# Substitutions in a minibinder against an ABM domain-containing protein

The target, an ABM domain-containing protein from Desulfobacterales (possibly one domain of it): MQWTEIIHVRAFSQDFRERALEEAQELSLTGAPEALEAITLWRRSDLPTDLNIVLRWSEQQDQQAHSSVGLQLAKSFSRFGWVSHSMWSDPKGIGKTDHAKRALNMDDAQEVKLTLP

The starting minibinder, 83 residues long: MSENEKAFEKLRKILKKFKKAYRAAAAGEEAEEEEEEEIVLSEKEREVLNAALDKFQLEAQKDEDPERAYEIGEREARRVLGQ

Modelled complex:
């Protein structure tokens, strides 16, 4: 089962969001678990203080609520604001074509590298 | 103190941190580090906080008074918590 883990940073200010983004852009998949396939960073377009760090996990069996990587990121990024940490199963589309059923979001994502302490 | 009053007090503390950061940004100052205080919120309290921050942050992005953004956020927190 493929799943997505989201670290949502509600930054104290726009300046803190930009600092959080700069730090997140230094993330690297080097040294990360093989199951972690990608990290994408999203600026919230309707609220300039918010940032999502999105972890995409490959198919996994029976995992705990939050990954250790996600917990480390949530803790580290709490210095920039309030952090909400959530986990999501495979996306589903609603439409008349198979492409719509497979794609719900992420039309412009930038892959970055994860660097763990 | 009632459960709602305890919840509101925690939410107010968090909202004040946001206000302080916005006040510093409006003055062109670097925000000072706050004393780390772990505030634990229940699921309901987190929902109330997010609603309040939605209002706070939207108001603050208009370059308006940090005090007004705080008042709007606090009002929303009180409204949602009372539901």

The site included an aromatic patch formed by target Phe12, Phe16 and Trp82, and a more polar region around target Arg10 and the loop from Arg44 to Thr49. The binder's first helix and connecting loop covered the aromatics, while its second helix ran from target Trp82 past Arg10 to Leu47.

All structures here were modeled, so every effect on binding is a prediction rather than a measurement. Each mutant was built from, and compared with, the best design so far, called the incumbent.

## The second helix at the target's loop

L58R replaced a second-helix leucine that had no lasting contact with the target. It was predicted to be beneficial, and the mutant became the incumbent. Arg58 formed a salt bridge with target Asp46 and lay against Leu47, which probably outweighed repulsion from target Arg44. Binder Asn50 and Gln57 also gained hydrogen bonds to target Ser84 and Asp50, respectively.

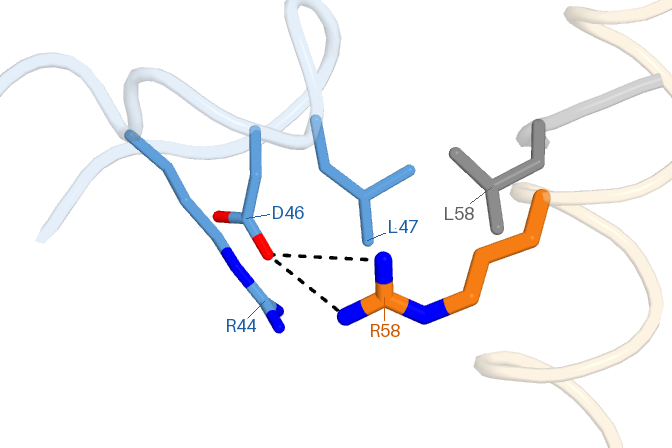
L58R, with the old side chain gray, the new one orange, and target Arg44, Asp46 and Leu47 blue. The close-ups each come from a single predicted structure, whose polar contacts are dashed; the text counts only contacts that most of the models share.

## The first helix near target Phe16

A25G removed the methyl group of a first-helix alanine with no consistent target partner. The predicted effect was strongly beneficial, and the substitution was kept. Gly25 only grazed target Asp15, Phe16 and Arg19, but binder Tyr22 now met target Ser13, binder Ala31 reached target Phe12, and the backbone of binder Glu29 hydrogen-bonded to target Arg19. Some contacts disappeared, including the bond to target Ser84. Glycine's small size and flexibility may have let the surrounding segment settle more closely.

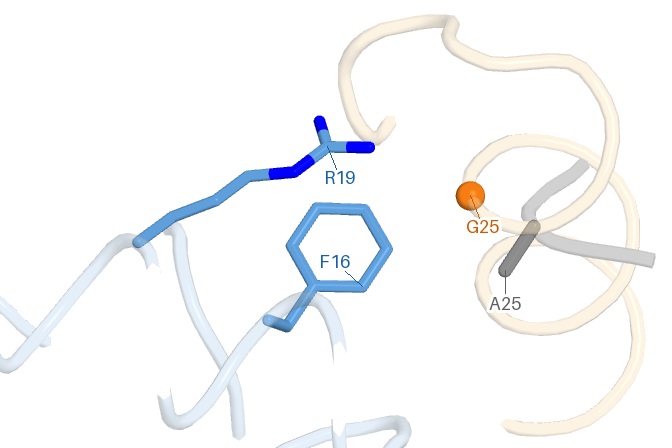
A25G beside target Phe16 and Arg19, with the old binder overlaid on the new pose.

## The second helix over target Arg10 and Trp82

Q57Y replaced a glutamine that hydrogen-bonded to target Arg10, Thr49, Asp50 and the backbone of Ala11. It was predicted to be strongly deleterious, and no reliable bound arrangement emerged. A compact amide can donate and accept several hydrogen bonds at once, a pattern the bulky tyrosine probably could not reproduce.

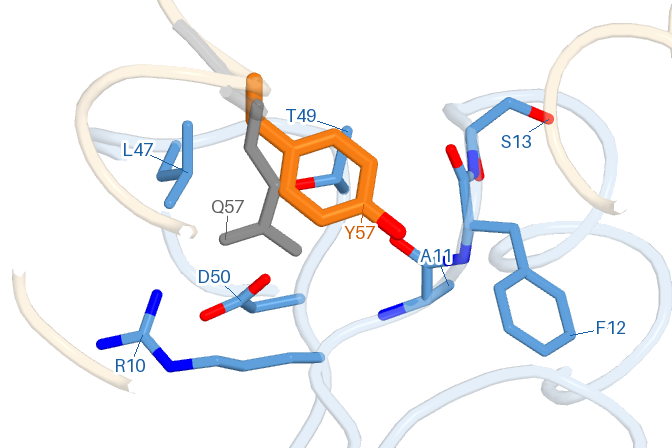
Q57Y on the earlier pose, with target Arg10, Ala11, Thr49 and Asp50.

In the same helix, L49K put lysine in place of a leucine resting on target Trp82. This too was strongly deleterious in the prediction, leaving the binder's placement uncertain. The likely cost was exchanging hydrophobic packing for a partly buried charge.

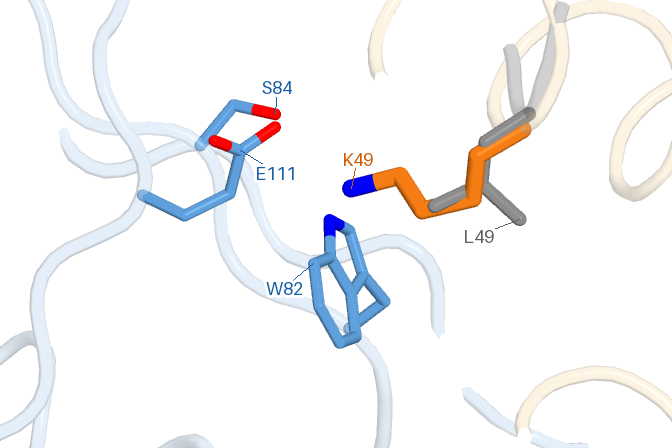
L49K on the earlier pose, with target Trp82, Ser84 and Glu111.

## Around target Phe12

One mutant combined K16E, K17R and A21G in the first helix with A31V in the loop. Binder Lys16 had no regular partner, Lys17 and Ala21 touched target Phe12, and binder Ala31 touched target Phe12 and Phe16. The set was predicted to be beneficial and was carried forward.

Arg17 stayed on target Phe12 and added hydrogen bonds to the backbone of target Ser78 and Gly81. Val31 retained both aromatic partners, Gly21 only brushed them, and Glu16 stayed clear. Arginine's ability to engage backbone carbonyls offered a plausible explanation, but no single substitution could be credited.

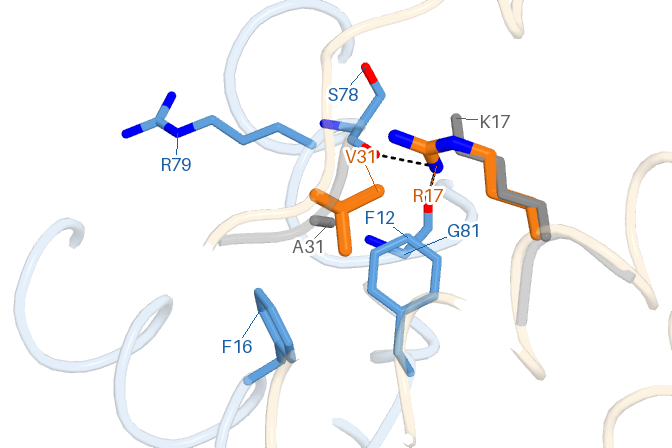
K17R and A31V with target Phe12, Phe16, Ser78, Arg79 and Gly81.

## Both helices at the center of the site

L53M altered a second-helix leucine lying against target Arg10 and Trp82. Although chemically modest, it was predicted to be strongly deleterious. Met53 kept the arginine contact but lost the tryptophan, and binder Arg17 lost its bond to target Gly81. Leucine's branched shape seemed better suited to touching both partners.

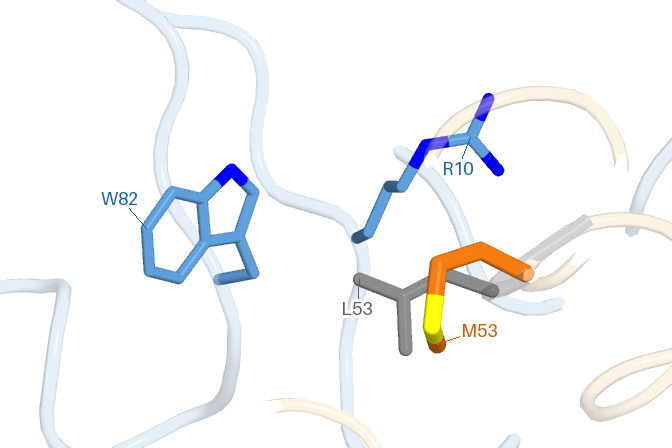
L53M with target Arg10 and Trp82.

F18P, E29Y, Q57E and R58D came together. Binder Phe18 had nestled among target Arg10, Ala11, Phe12, Gly81 and Trp82. Binder Glu29 had bonded through its backbone to target Arg19, binder Gln57 had held its polar network, and binder Arg58 had paired with target Asp46. The prediction was strongly deleterious, with no dependable complex. Proline could have distorted the first helix, and the new acids could have repelled target Asp46 and Asp50, but these effects were not separated.

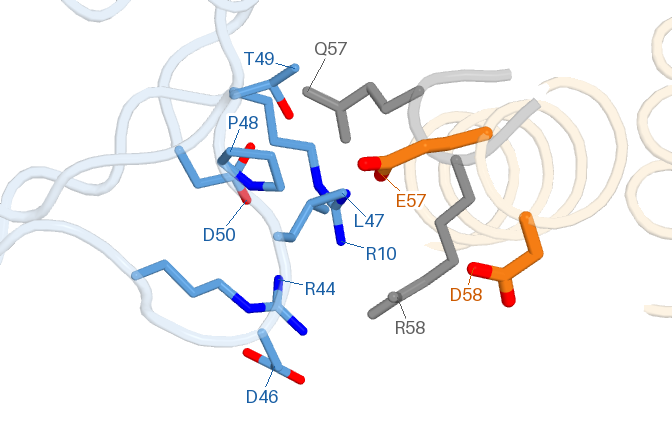
Q57E and R58D on the earlier pose, with target Arg10, Arg44, Asp46, Thr49 and Asp50.

F18V changed only that phenylalanine, removing its ring from beside target Phe12 and Trp82. It was predicted to be strongly deleterious, and the binder could not be placed with confidence. Valine was probably too small to fill the space.

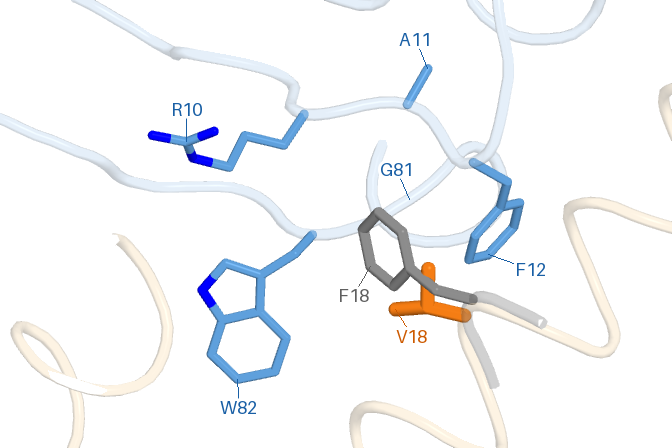
F18V on the earlier pose, with target Arg10, Phe12 and Trp82.

F18I offered the same target residues a somewhat larger aliphatic side chain. Again the predicted effect was strongly deleterious, without a trustworthy pose. Hydrophobicity alone apparently could not replace a broad, flat ring.

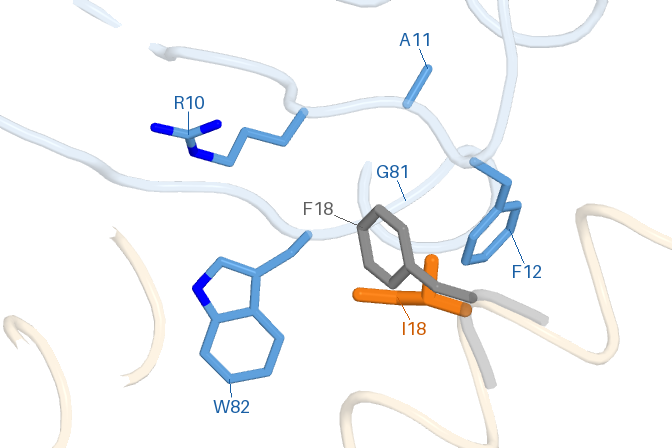
F18I on the earlier pose, with target Arg10, Phe12 and Trp82.

L53Y exchanged the leucine spanning target Arg10 and Trp82 for tyrosine. The mutant was predicted to be strongly deleterious. Tyr53 reached target Leu47 and hydrogen-bonded to Thr49 and Asp50 but, like methionine, left Trp82. Binder Arg17 also lost its bonds to the target backbone. The new polar contacts seemingly could not repay the losses around the tryptophan.

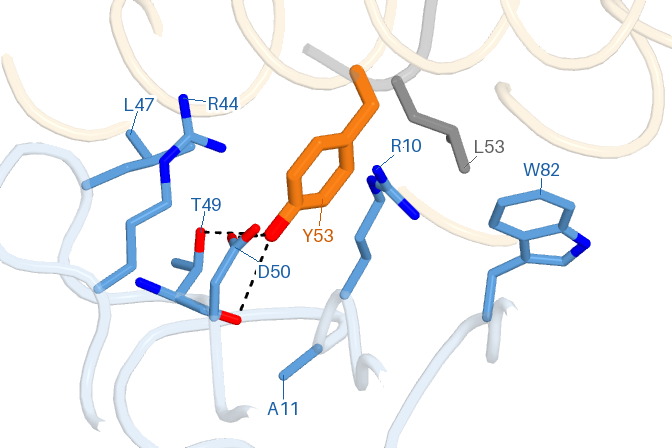
L53Y with target Arg10, Leu47, Thr49, Asp50 and Trp82.

Another mutant carried R17E, F18R, E30D and R58M. The old residues had, respectively, bonded to target Ser78 and Gly81, packed against Phe12 and Trp82, skimmed Arg19, and paired with Asp46. Together the substitutions were predicted to be strongly deleterious, yielding no credible pose. Losing the ring may have sufficed, given the single substitutions at that position, though the others could have contributed.

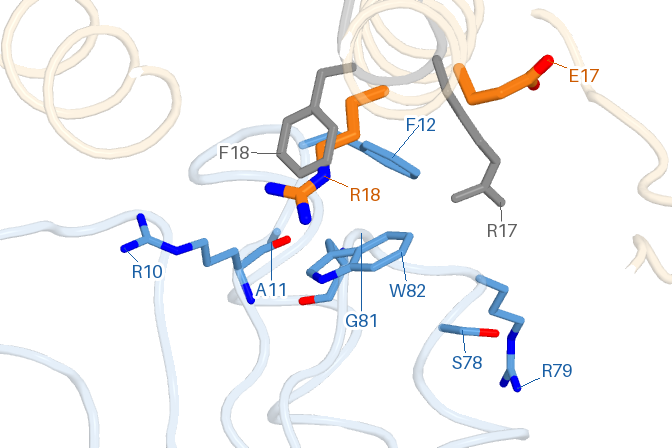
F18R and R17E on the earlier pose, with target Arg10, Phe12, Ser78, Gly81 and Trp82.

## Near target Pro48 and along the binder's loop

Q61R replaced a second-helix glutamine that leaned on target Pro48. It was predicted to be deleterious. Arg61 kept the same partner, so the contacts did not explain the decline.

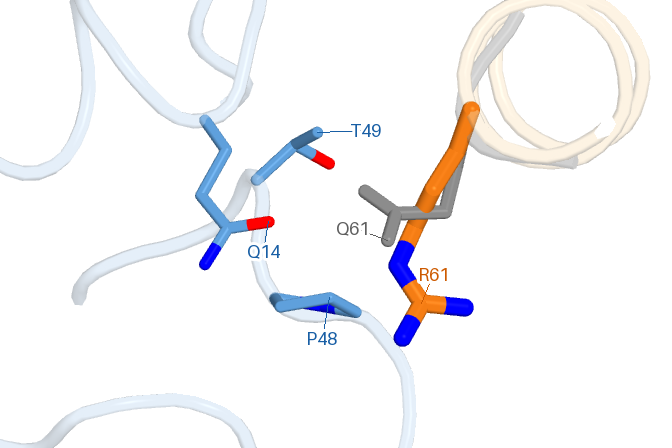
Q61R with target Gln14, Pro48 and Thr49.

E37M removed the charge of a loop glutamate with no persistent target contact. The prediction was neutral, and the incumbent stayed. Met37 found no partner either, suggesting that it lay outside the interface.

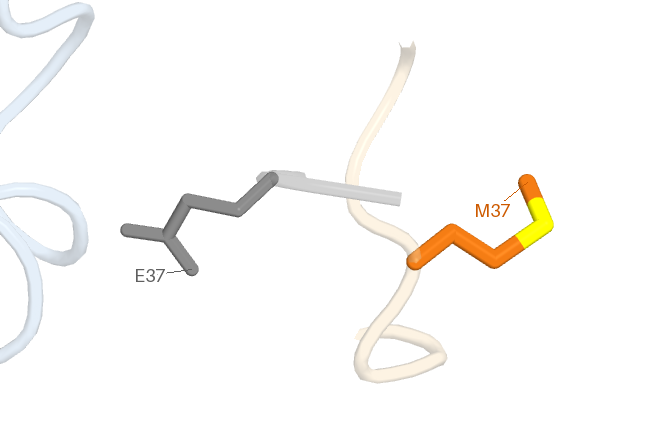
E37M, with the old binder overlaid on the new pose.

## The first helix against target Trp82

I14V shortened an isoleucine that touched target Trp82. It was predicted to be neutral and was not retained. Val14 still reached the tryptophan, so the extra carbon appeared dispensable.

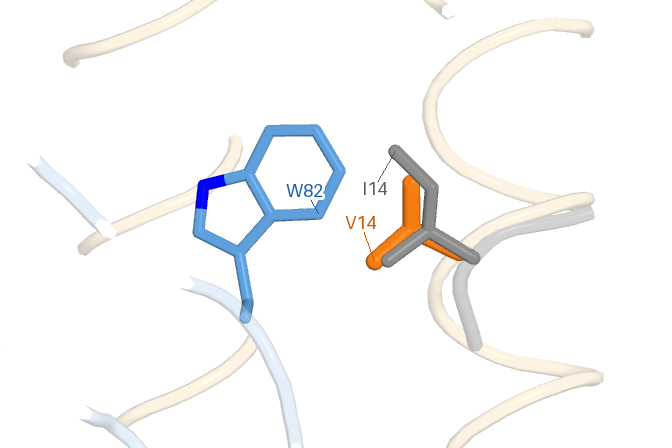
I14V beside target Trp82.

F18L placed leucine where the ring had met target Arg10, Phe12 and Trp82. The computed outcome was strongly deleterious, with no reliable placement. Leucine suits helices better than valine or isoleucine does, so their shared result pointed to the loss of phenylalanine's size and aromatic surface.

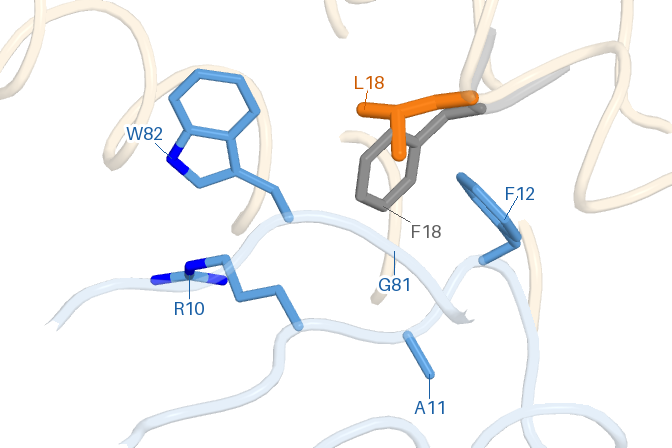
F18L on the earlier pose, with target Arg10, Phe12 and Trp82.

## Binder positions 61 and 37

Q61N shortened the amide side chain beside target Pro48. Predicted to be neutral, it left the incumbent in place. Asn61 made only glancing contact with target Gln14, Pro48 and Thr49, implying that close packing against the proline contributed little.

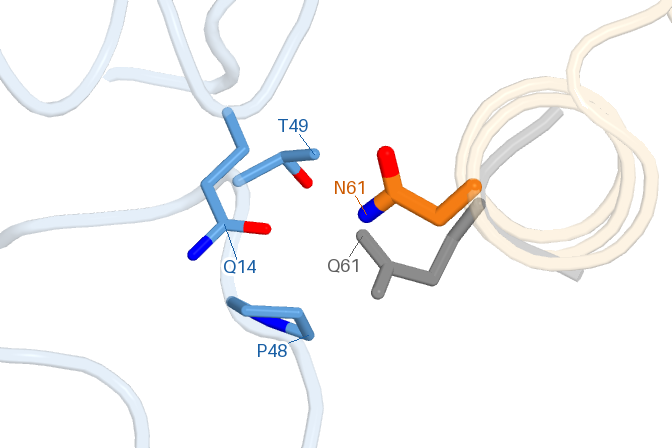
Q61N with target Gln14, Pro48 and Thr49.

E37Y swapped the unengaged loop glutamate for an aromatic residue. Its predicted effect was neutral, and it was set aside. Tyr37 brushed target Trp82, presumably too lightly to matter.

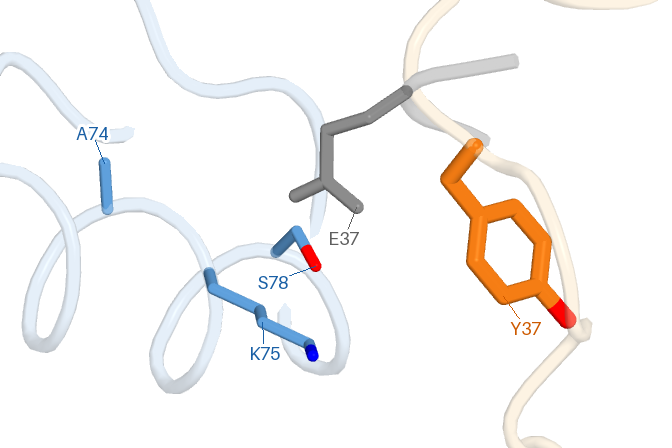
E37Y with target Ala74, Lys75 and Ser78.

E37K reversed the charge of that same free glutamate. It was likewise predicted to be neutral and was not adopted. Lys37 made no lasting contact, consistent with a position largely indifferent to side-chain chemistry.

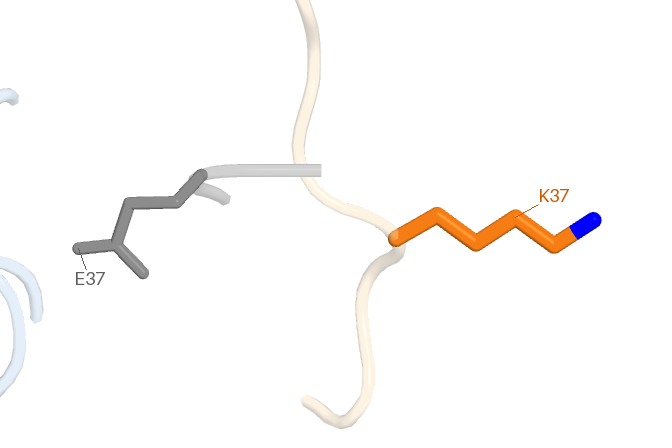
E37K, with the old binder overlaid on the new pose.

## The whole interface

The best design carried K16E, K17R, A21G, A25G, A31V and L58R. Together they were predicted to be strongly beneficial relative to the start, with a confidently modeled interface.

Its sequence: MSENEKAFEKLRKILERFKKGYRAGAAGEEVEEEEEEEIVLSEKEREVLNAALDKFQREAQKDEDPERAYEIGEREARRVLGQ

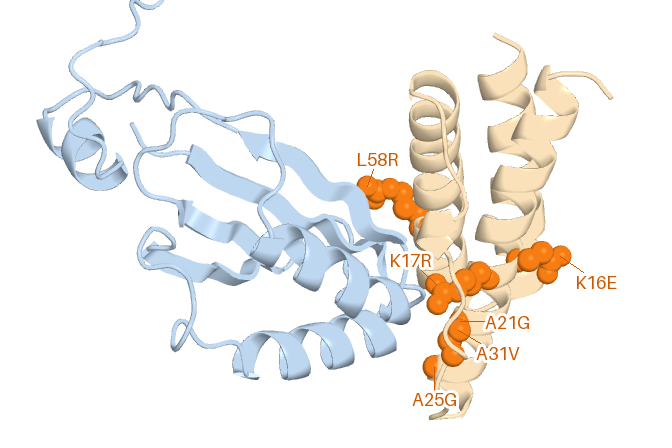
The final complex, with the target pale blue, the binder pale orange and side chains that differ from the start as orange spheres.

The predictions favored a closely fitted hydrophobic center: binder Phe18 against target Phe12 and Trp82, with leucines at binder positions 49 and 53 also meeting the tryptophan. On the polar side, they favored binder Gln57 for its hydrogen bonds and binder Arg58 opposite target Asp46. Glycine was preferred at binder position 25, while Arg17, Gly21 and Val31 were supported only as part of a group.

Binder position 37 tolerated varied side chains, position 14 accepted valine, and position 61 accepted asparagine. The predictions argued against aliphatic replacements at 18, lysine at 49, methionine or tyrosine at 53, tyrosine at 57 and arginine at 61.